# Substitutions in a minibinder against an MSBL1 core-binding domain

The target, a core-binding (CB) domain-containing protein from candidate division MSBL1: MPTNNYDSRMANLEKRIREAEMSEENRGVLWKFKRDLEVRDYSRGRIYKLLNYLKIMAENIDFNFEEATEDDIKDTVAWLNKRDVSDATKNDTRTILKMFYKWLNGGEYPDKVKWINTTRKRANSVLPKNVLTEKDVRKLMNGAKNARDKALISML

The starting design, an 86-residue minibinder: GLDRLISELAEVHERLIATADTPNAKAFLAKFSKFYELIKDKGAKMSKDEISRAFDDFMAEAYQVDDRSLNPVIDEIDMIVSSYLS

Here is the predicted structure of the unmutated complex.
């Protein structure tokens, strides 16, 4: 079959969601979310990303989304932050989780997710994180093409 | 960036080489290796659109293996590539 590759990717993701180890309540909530995003005319690629991230979360929790306590959500974020994935992926996942709970709560952030920080809200993010990785430091040093920039970085 | 994509895919590739011991896992590994080596060897000359199409082609082929035990590694690869493309 010639690829309509977005349609094939979505069908494959839906099959993986049907096969995934999660509660039937959580699986049902993911289907409702997908349907609502389609009604709101989100792009297929954006719906795909949101569902994939939420599926991975749903497979790795032992609670139903609708019944989660703040401690349940903290445990989930702690688990996510320990995964060996990029900082961008971690930020995306936290953003997706927070947006998902806004949707689940009827359009307002419930208190149990308000504490979740995203880096998009930080102004003046020359050092956007107190936690620079060795890769981030190496990028800064490689990006400094002249001695003045390198000397400034090393004085910090 | 592209270096992070290649590094993260390499870790999955190494794990699959070490652990693939069924016919289905080996078939999946062969398809993933083709995609991984394309990105490693040619990725610097590929746009994000070209990488996205190559990934879609890989995923279509990988799904033909039809083995649910592969779903966790498929999810991991999908997350890695989607993060790069976003």
């Amino acid at each position: 079959m010639p690829t309509n590759n977005y349609d094939s990717r979505m069908a494959n993701l839906e099959k993986r969601i049907r096969e995934a180890e999660m509660s039937e309540e959580n699986r049902g909530v993911l289907w409702k979310f997908k349907r609502d995003l389609e009604v709101r005319d989100y792009s297929r690629g954006r719906i795909y990303k949101l569902l994939n991230y939420l599926k991975i979360m749903a497979e790795n929790i032992d609670f139903n989304f609708e019944e989660a306590t703040e401690d349940d959500i903290k445990d989930t974020v702690a688990w996510l932050n320990k995964r060996d994935v990029s900082d961008a992926t971690k930020n995306d996942t936290r953003t997706i989780l927070k947006m998902f709970y806004k949707w689940l709560n009827g359009g307002e952030y419930p208190d149990k997710v308000k504490w979740i920080n995203t880096t998009r809200k930080r102004a003046n993010s020359v050092l956007p994180k107190n936690v620079l990785t060795e890769k981030d430091v190496r990028k800064l040093m490689n990006g400094a093409k002249n001695a003045r920039d390198k000397a400034l970085i090393s004085m910090l | 960036g592209l270096d992070r994509l290649i590094s993260e895919l390499a870790e999955v590739h190494e794990r699959l080489i070490a652990t693939a011991d069924t016919p289905n896992a080996k078939a999946f590994l062969a398809k993933f290796s083709k995609f991984y080596e394309l990105i490693k060897d040619k990725g610097a000359k590929m746009s994000k659109d070209e990488i996205s199409r190559a990934f879609d082609d890989f995923m279509a082929e990988a799904y033909q293996v039809d083995d649910r035990s592969l779903n966790p590694v498929i999810d991991e690869i999908d997350m890695i590539v989607s993060s790069y493309l976003s």

The target site was mostly helical, with basic residues (Arg9, Arg16, Lys49, Lys55), hydrophobic ones (Tyr53, Ile56) and a loop bearing Val85 and Ser86. All structures and outcomes here are computed predictions, untested by experiment.

## Serine at 75, phenylalanine at 80

The first variant put serine in place of Asp75 and phenylalanine in place of Ile80 in helix 4 of the starting binder, which had no reliable docking position. The pair strongly favored predicted binding and gave the new working design. Ser75 hydrogen-bonded to target Arg16, Lys55 and Asn52 and lay against Ile56, while Phe80 rested on target Val85. Either substitution could have driven the gain.

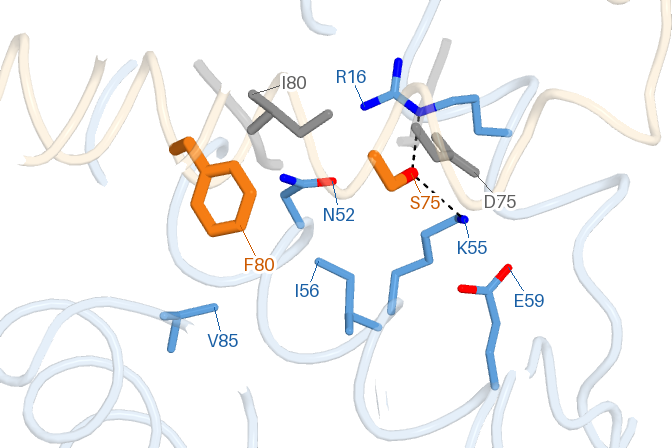
Ser75 and Phe80 near target Arg16, Asn52, Lys55, Ile56 and Val85, with old side chains gray, new ones orange and target residues blue. Here and below, any dashes link polar atoms that lie close in one sampled model; the text follows the consensus of the predictions, so the two can differ.

## Aspartate at 80

With aspartate in place of binder Phe80, which covered target Val85, predicted engagement was impaired. The binder docked differently and Asp80 found no lasting partner, probably because a carboxylate cannot supply that nonpolar packing. Phe80 stayed.

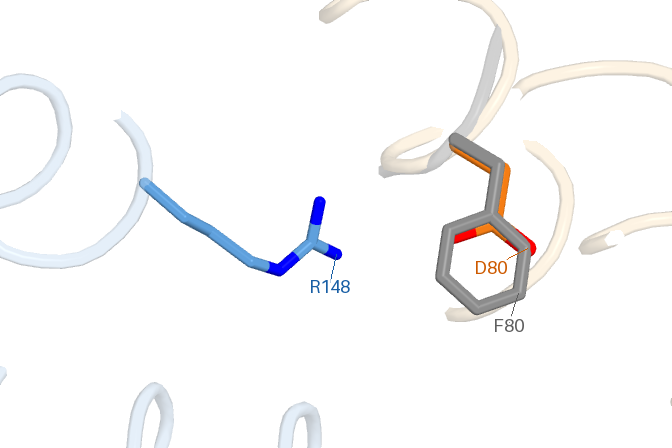
Aspartate for Phe80 near target Arg148, with the old binder laid onto the new pose.

## Aspartate at 63

In binder helix 3, Tyr63 lay against target Asn12 and hydrogen-bonded to Arg16. Set against the working design, a variant with aspartate there proved superior in predicted binding and replaced it. Asp63 hydrogen-bonded to Asn12 and formed a salt bridge with Arg16. Binder Asp78 and Met59 also reached target Arg9, although Ser52 and Ser75 lost their bonds to the arginines. Charge pairing with this basic patch likely helped.

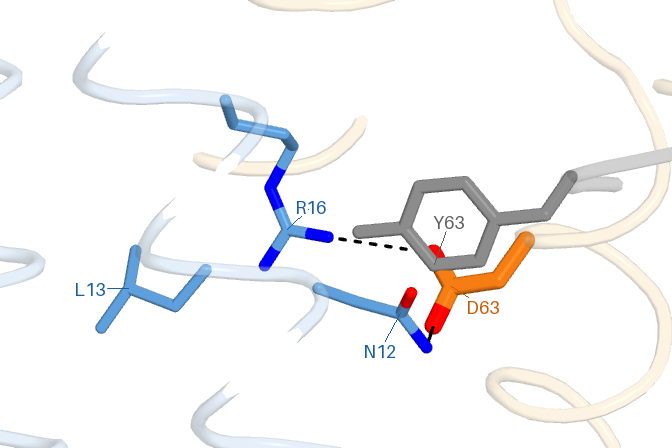
Aspartate for Tyr63 near target Asn12, Leu13 and Arg16.

## Valine at 74, arginine at 83

In binder helix 4, valine took the place of Ile74, which touched target Arg16, and arginine that of Ser83, which hydrogen-bonded to target Thr89. Carrying both, the binder was predicted to bind far worse, with no dependable placement, and the pair was dropped. Lost packing or crowding by arginine could have been responsible.

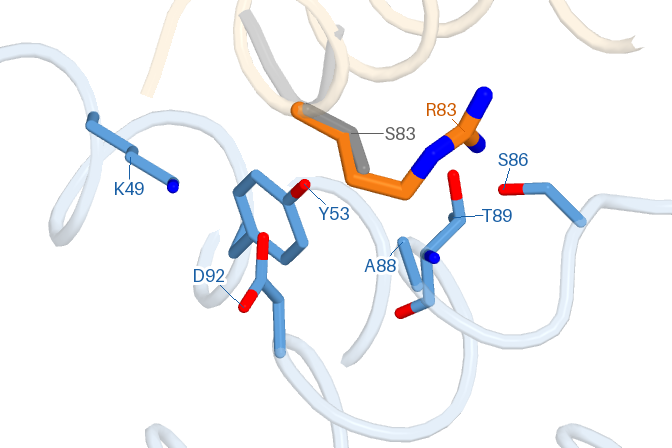
Arginine for Ser83 near target Lys49, Tyr53, Thr89 and Asp92, with the variant laid onto the earlier pose.

## Tyrosine at 83

With tyrosine alone in place of binder Ser83, the partner of target Thr89, the binder was expected to attach far less firmly. Again no convincing complex formed, suggesting too little room for a large side chain. Serine remained.

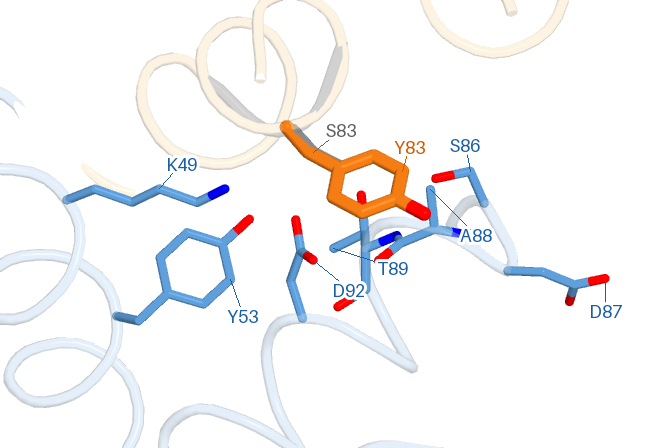
Tyrosine for Ser83 near target Tyr53, Thr89 and Asp92, with the variant laid onto the earlier pose.

## Aspartate at 52

Ser52, in binder helix 3, had no persistent target contact by now. Aspartate in its place disfavored predicted binding and was not kept. It gained a salt bridge to target Arg9 and a hydrogen bond to Asn4, but the binder shifted and its Met59 left Arg9. The new bonds may have cost a better overall fit.

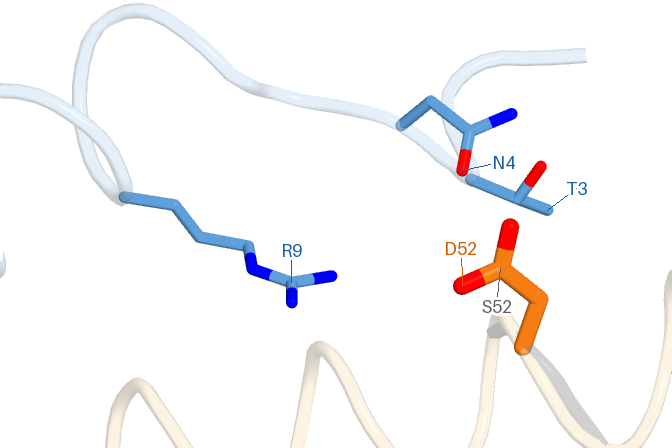
Aspartate for Ser52 near target Thr3, Asn4 and Arg9, with the old binder laid onto the new pose.

## Threonine at 8

Glu8, in binder helix 1, touched target Val85 and hydrogen-bonded to both the backbone and side chain of Ser86. When the binder took on threonine there, modelled engagement was badly impaired, so Glu8 stayed. Thr8 held no target contact, and packing by binder Met59 on target Arg9 and Ser75 on Lys55 also lapsed. Glutamate's reach and carboxylate apparently anchored helix 1 to the loop.

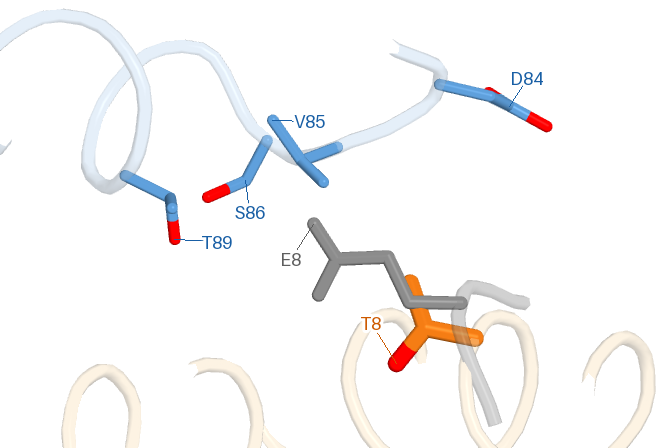
Threonine for Glu8 near target Val85, Ser86 and Thr89.

## Glutamate at 59

The next variant had glutamate in place of Met59, the helix 3 residue lying against target Arg9. Its predicted binding was far inferior to the working design's, and it was discarded. The binder shifted, and Glu59 took over target Asn12 and Arg16 while binder Asp63 lost both. Despite a few new contacts elsewhere, the two acids seemed to compete for one arginine.

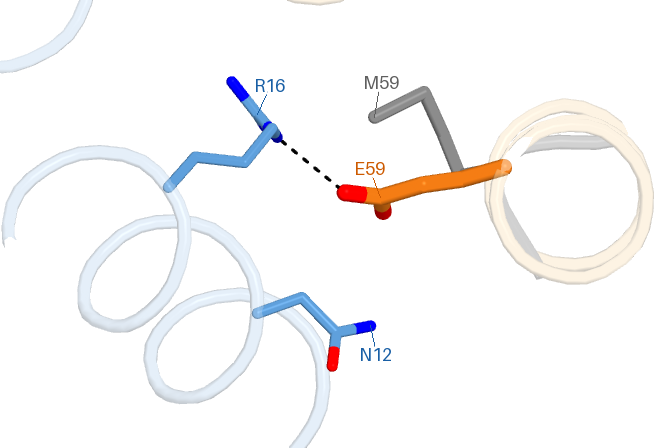
Glutamate for Met59 near target Asn12 and Arg16, with the old binder laid onto the new pose.

## Tyrosine at 8, tryptophan at 80

Two binder residues facing the target's Val85 loop changed together, with tyrosine in place of Glu8 and tryptophan in place of Phe80. This variant was computed to bind worse and was set aside. Trp80 covered target Val85 and Ser86, but Tyr8 made no stable contact. Losing glutamate's hydrogen bonds plausibly hurt again, though tryptophan's own effect remained unknown.

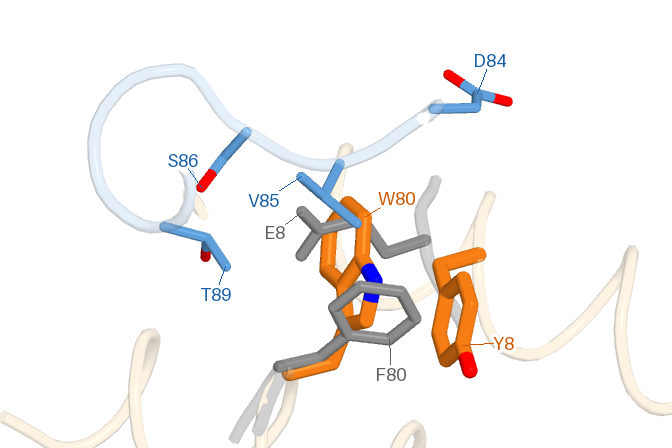
Tyrosine for Glu8 and tryptophan for Phe80 near target Val85, Ser86 and Thr89.

## Aspartate at 75, alanine at 82

Aspartate returned in place of binder Ser75, which hydrogen-bonded to target Asn52 and Lys55, while alanine replaced Ser82, which touched target Lys49. Predicted attachment was much less firm, and both serines stayed. Ala82 still touched Lys49. Asp75 formed salt bridges with target Arg16 and Lys55 but sat near the like-charged target Glu59, and binder Asp63 lost Arg16 as the pose moved. Repulsion and competition were plausible causes, though alanine could not be excluded.

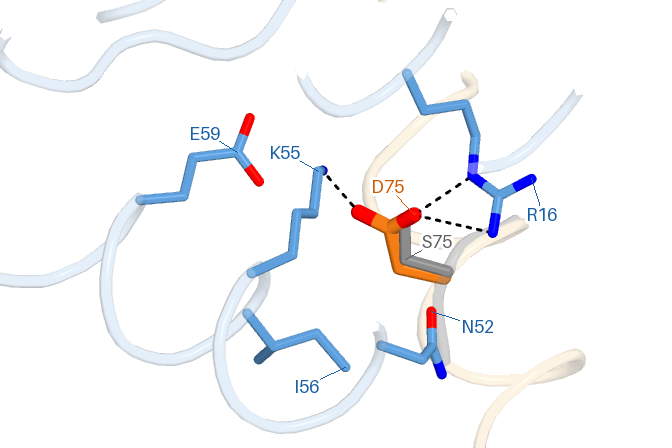
Aspartate for Ser75 near target Arg16, Lys55 and Glu59, with the old binder laid onto the new pose.

## Asparagine at 83

Asparagine in place of binder Ser83, still bonded to target Thr89, disfavored modelled binding and was not adopted. Asn83 hydrogen-bonded to target Lys49 and Tyr53 instead, and binder Met59 lost Arg9. Even this modest enlargement seemed to fit poorly beside Thr89.

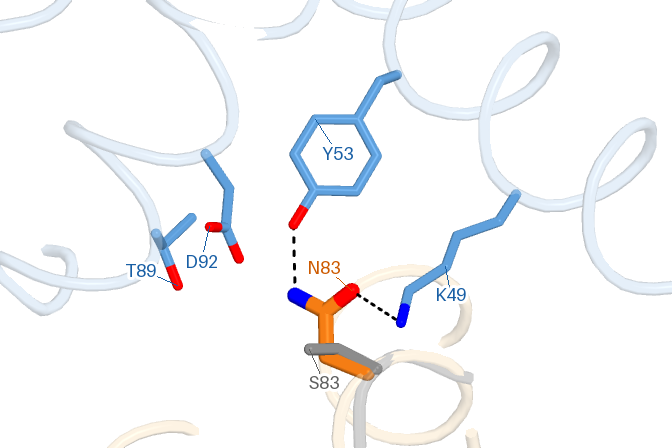
Asparagine for Ser83 near target Lys49, Tyr53 and Thr89, with the old binder laid onto the new pose.

## Aspartate at 4

Arg4, in binder helix 1, leaned on target Ser86. With aspartate in its place, predicted engagement was enhanced, and this became the working design. Asp4 kept that contact, and binder Glu76 gained a salt bridge to target Arg83. A more negative binder may have suited the basic surface better.

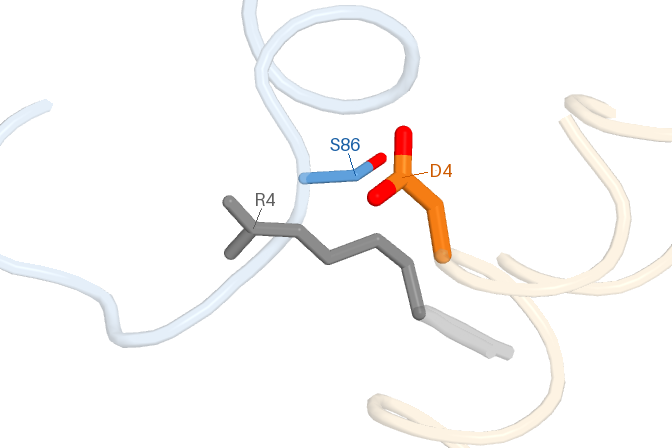
Aspartate for Arg4 near target Ser86.

## Glutamine at 82

A variant with glutamine in place of binder Ser82, beside target Lys49, was essentially indistinguishable from the working design in predicted binding. Gln82 made the same contact, suggesting spare room but little to gain. Serine was retained.

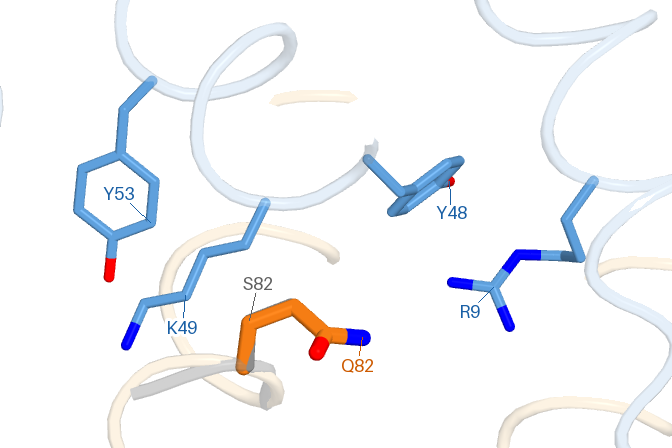
Glutamine for Ser82 near target Tyr48, Lys49 and Tyr53.

## Valine at 57

Asp57, in binder helix 3, had no regular partner on the target. Carrying valine there, the binder was predicted to bind much like the working design, which stood. Val57 found no partner either, so the position probably lay outside the interface.

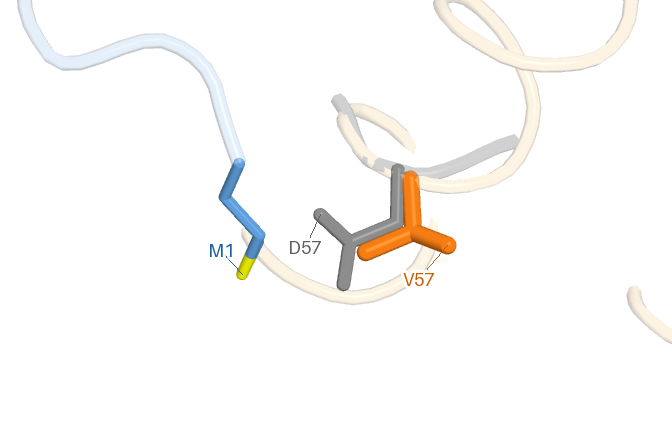
Valine for Asp57 near target Met1.

## Tryptophan at 79

Met79, in binder helix 4, nestled against target Tyr53, Ile56 and Thr89. With tryptophan in its place, the binder was expected to attach less firmly, so methionine stayed. Trp79 kept those contacts, reached target Leu80 and Val85, and hydrogen-bonded to Thr93. However, binder Asn71 traded its bonds to target Arg16 and Lys55 for one to Glu19, and Ser75 lost one to Asn52. The bulky ring may have nudged the helix out of position.

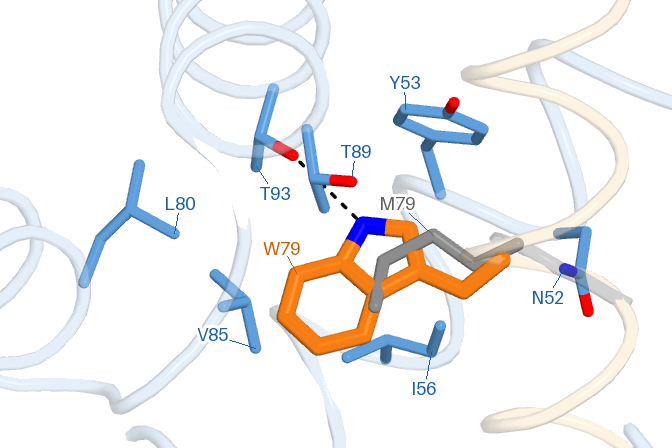
Tryptophan for Met79 near target Tyr53, Ile56, Val85, Thr89 and Thr93.

## What the target wants from a binder

The best design carried Asp4, Asp63, Ser75 and Phe80, and had a well-defined modelled interface and far better predicted binding than the start: GLDDLISELAEVHERLIATADTPNAKAFLAKFSKFYELIKDKGAKMSKDEISRAFDDFMAEADQVDDRSLNPVISEIDMFVSSYLS

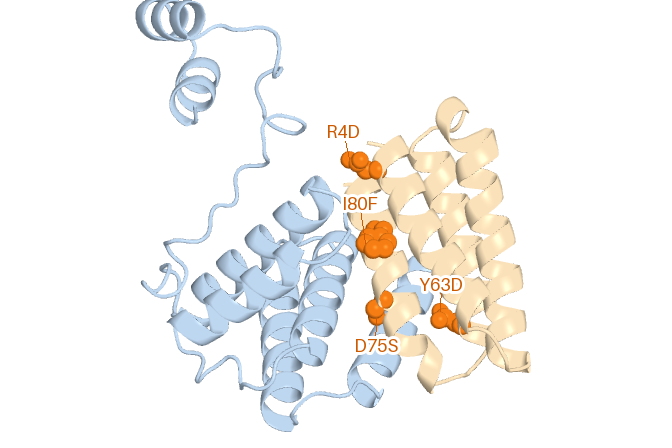
The final complex, with the target pale blue, the binder pale orange and side chains that differ from the start as orange spheres.

The predictions favored well-placed acids on the binder: Asp63 against target Arg16, Glu8 against the Ser86 loop, and aspartate over arginine at position 4. Binder Asp56 and Asp78 also paired with target Arg9, though neither was varied. Hydrophobic packing came from binder Met59 on target Arg9, Met79 on Tyr53 and Ile56, and Phe80 on Val85. Small, neutral serines appeared to suit binder position 83, beside target Thr89, and position 75, beside Asn52 and Lys55, although the latter was never changed alone. Positions 57 and 82 tolerated the single substitutions tried.

The predictions argued against larger side chains at binder positions 79 and 83, against replacing Glu8, and against acids at 52, 59, 80 and probably 75. Here, a new salt bridge or broader packing was a poor trade when it displaced existing contacts.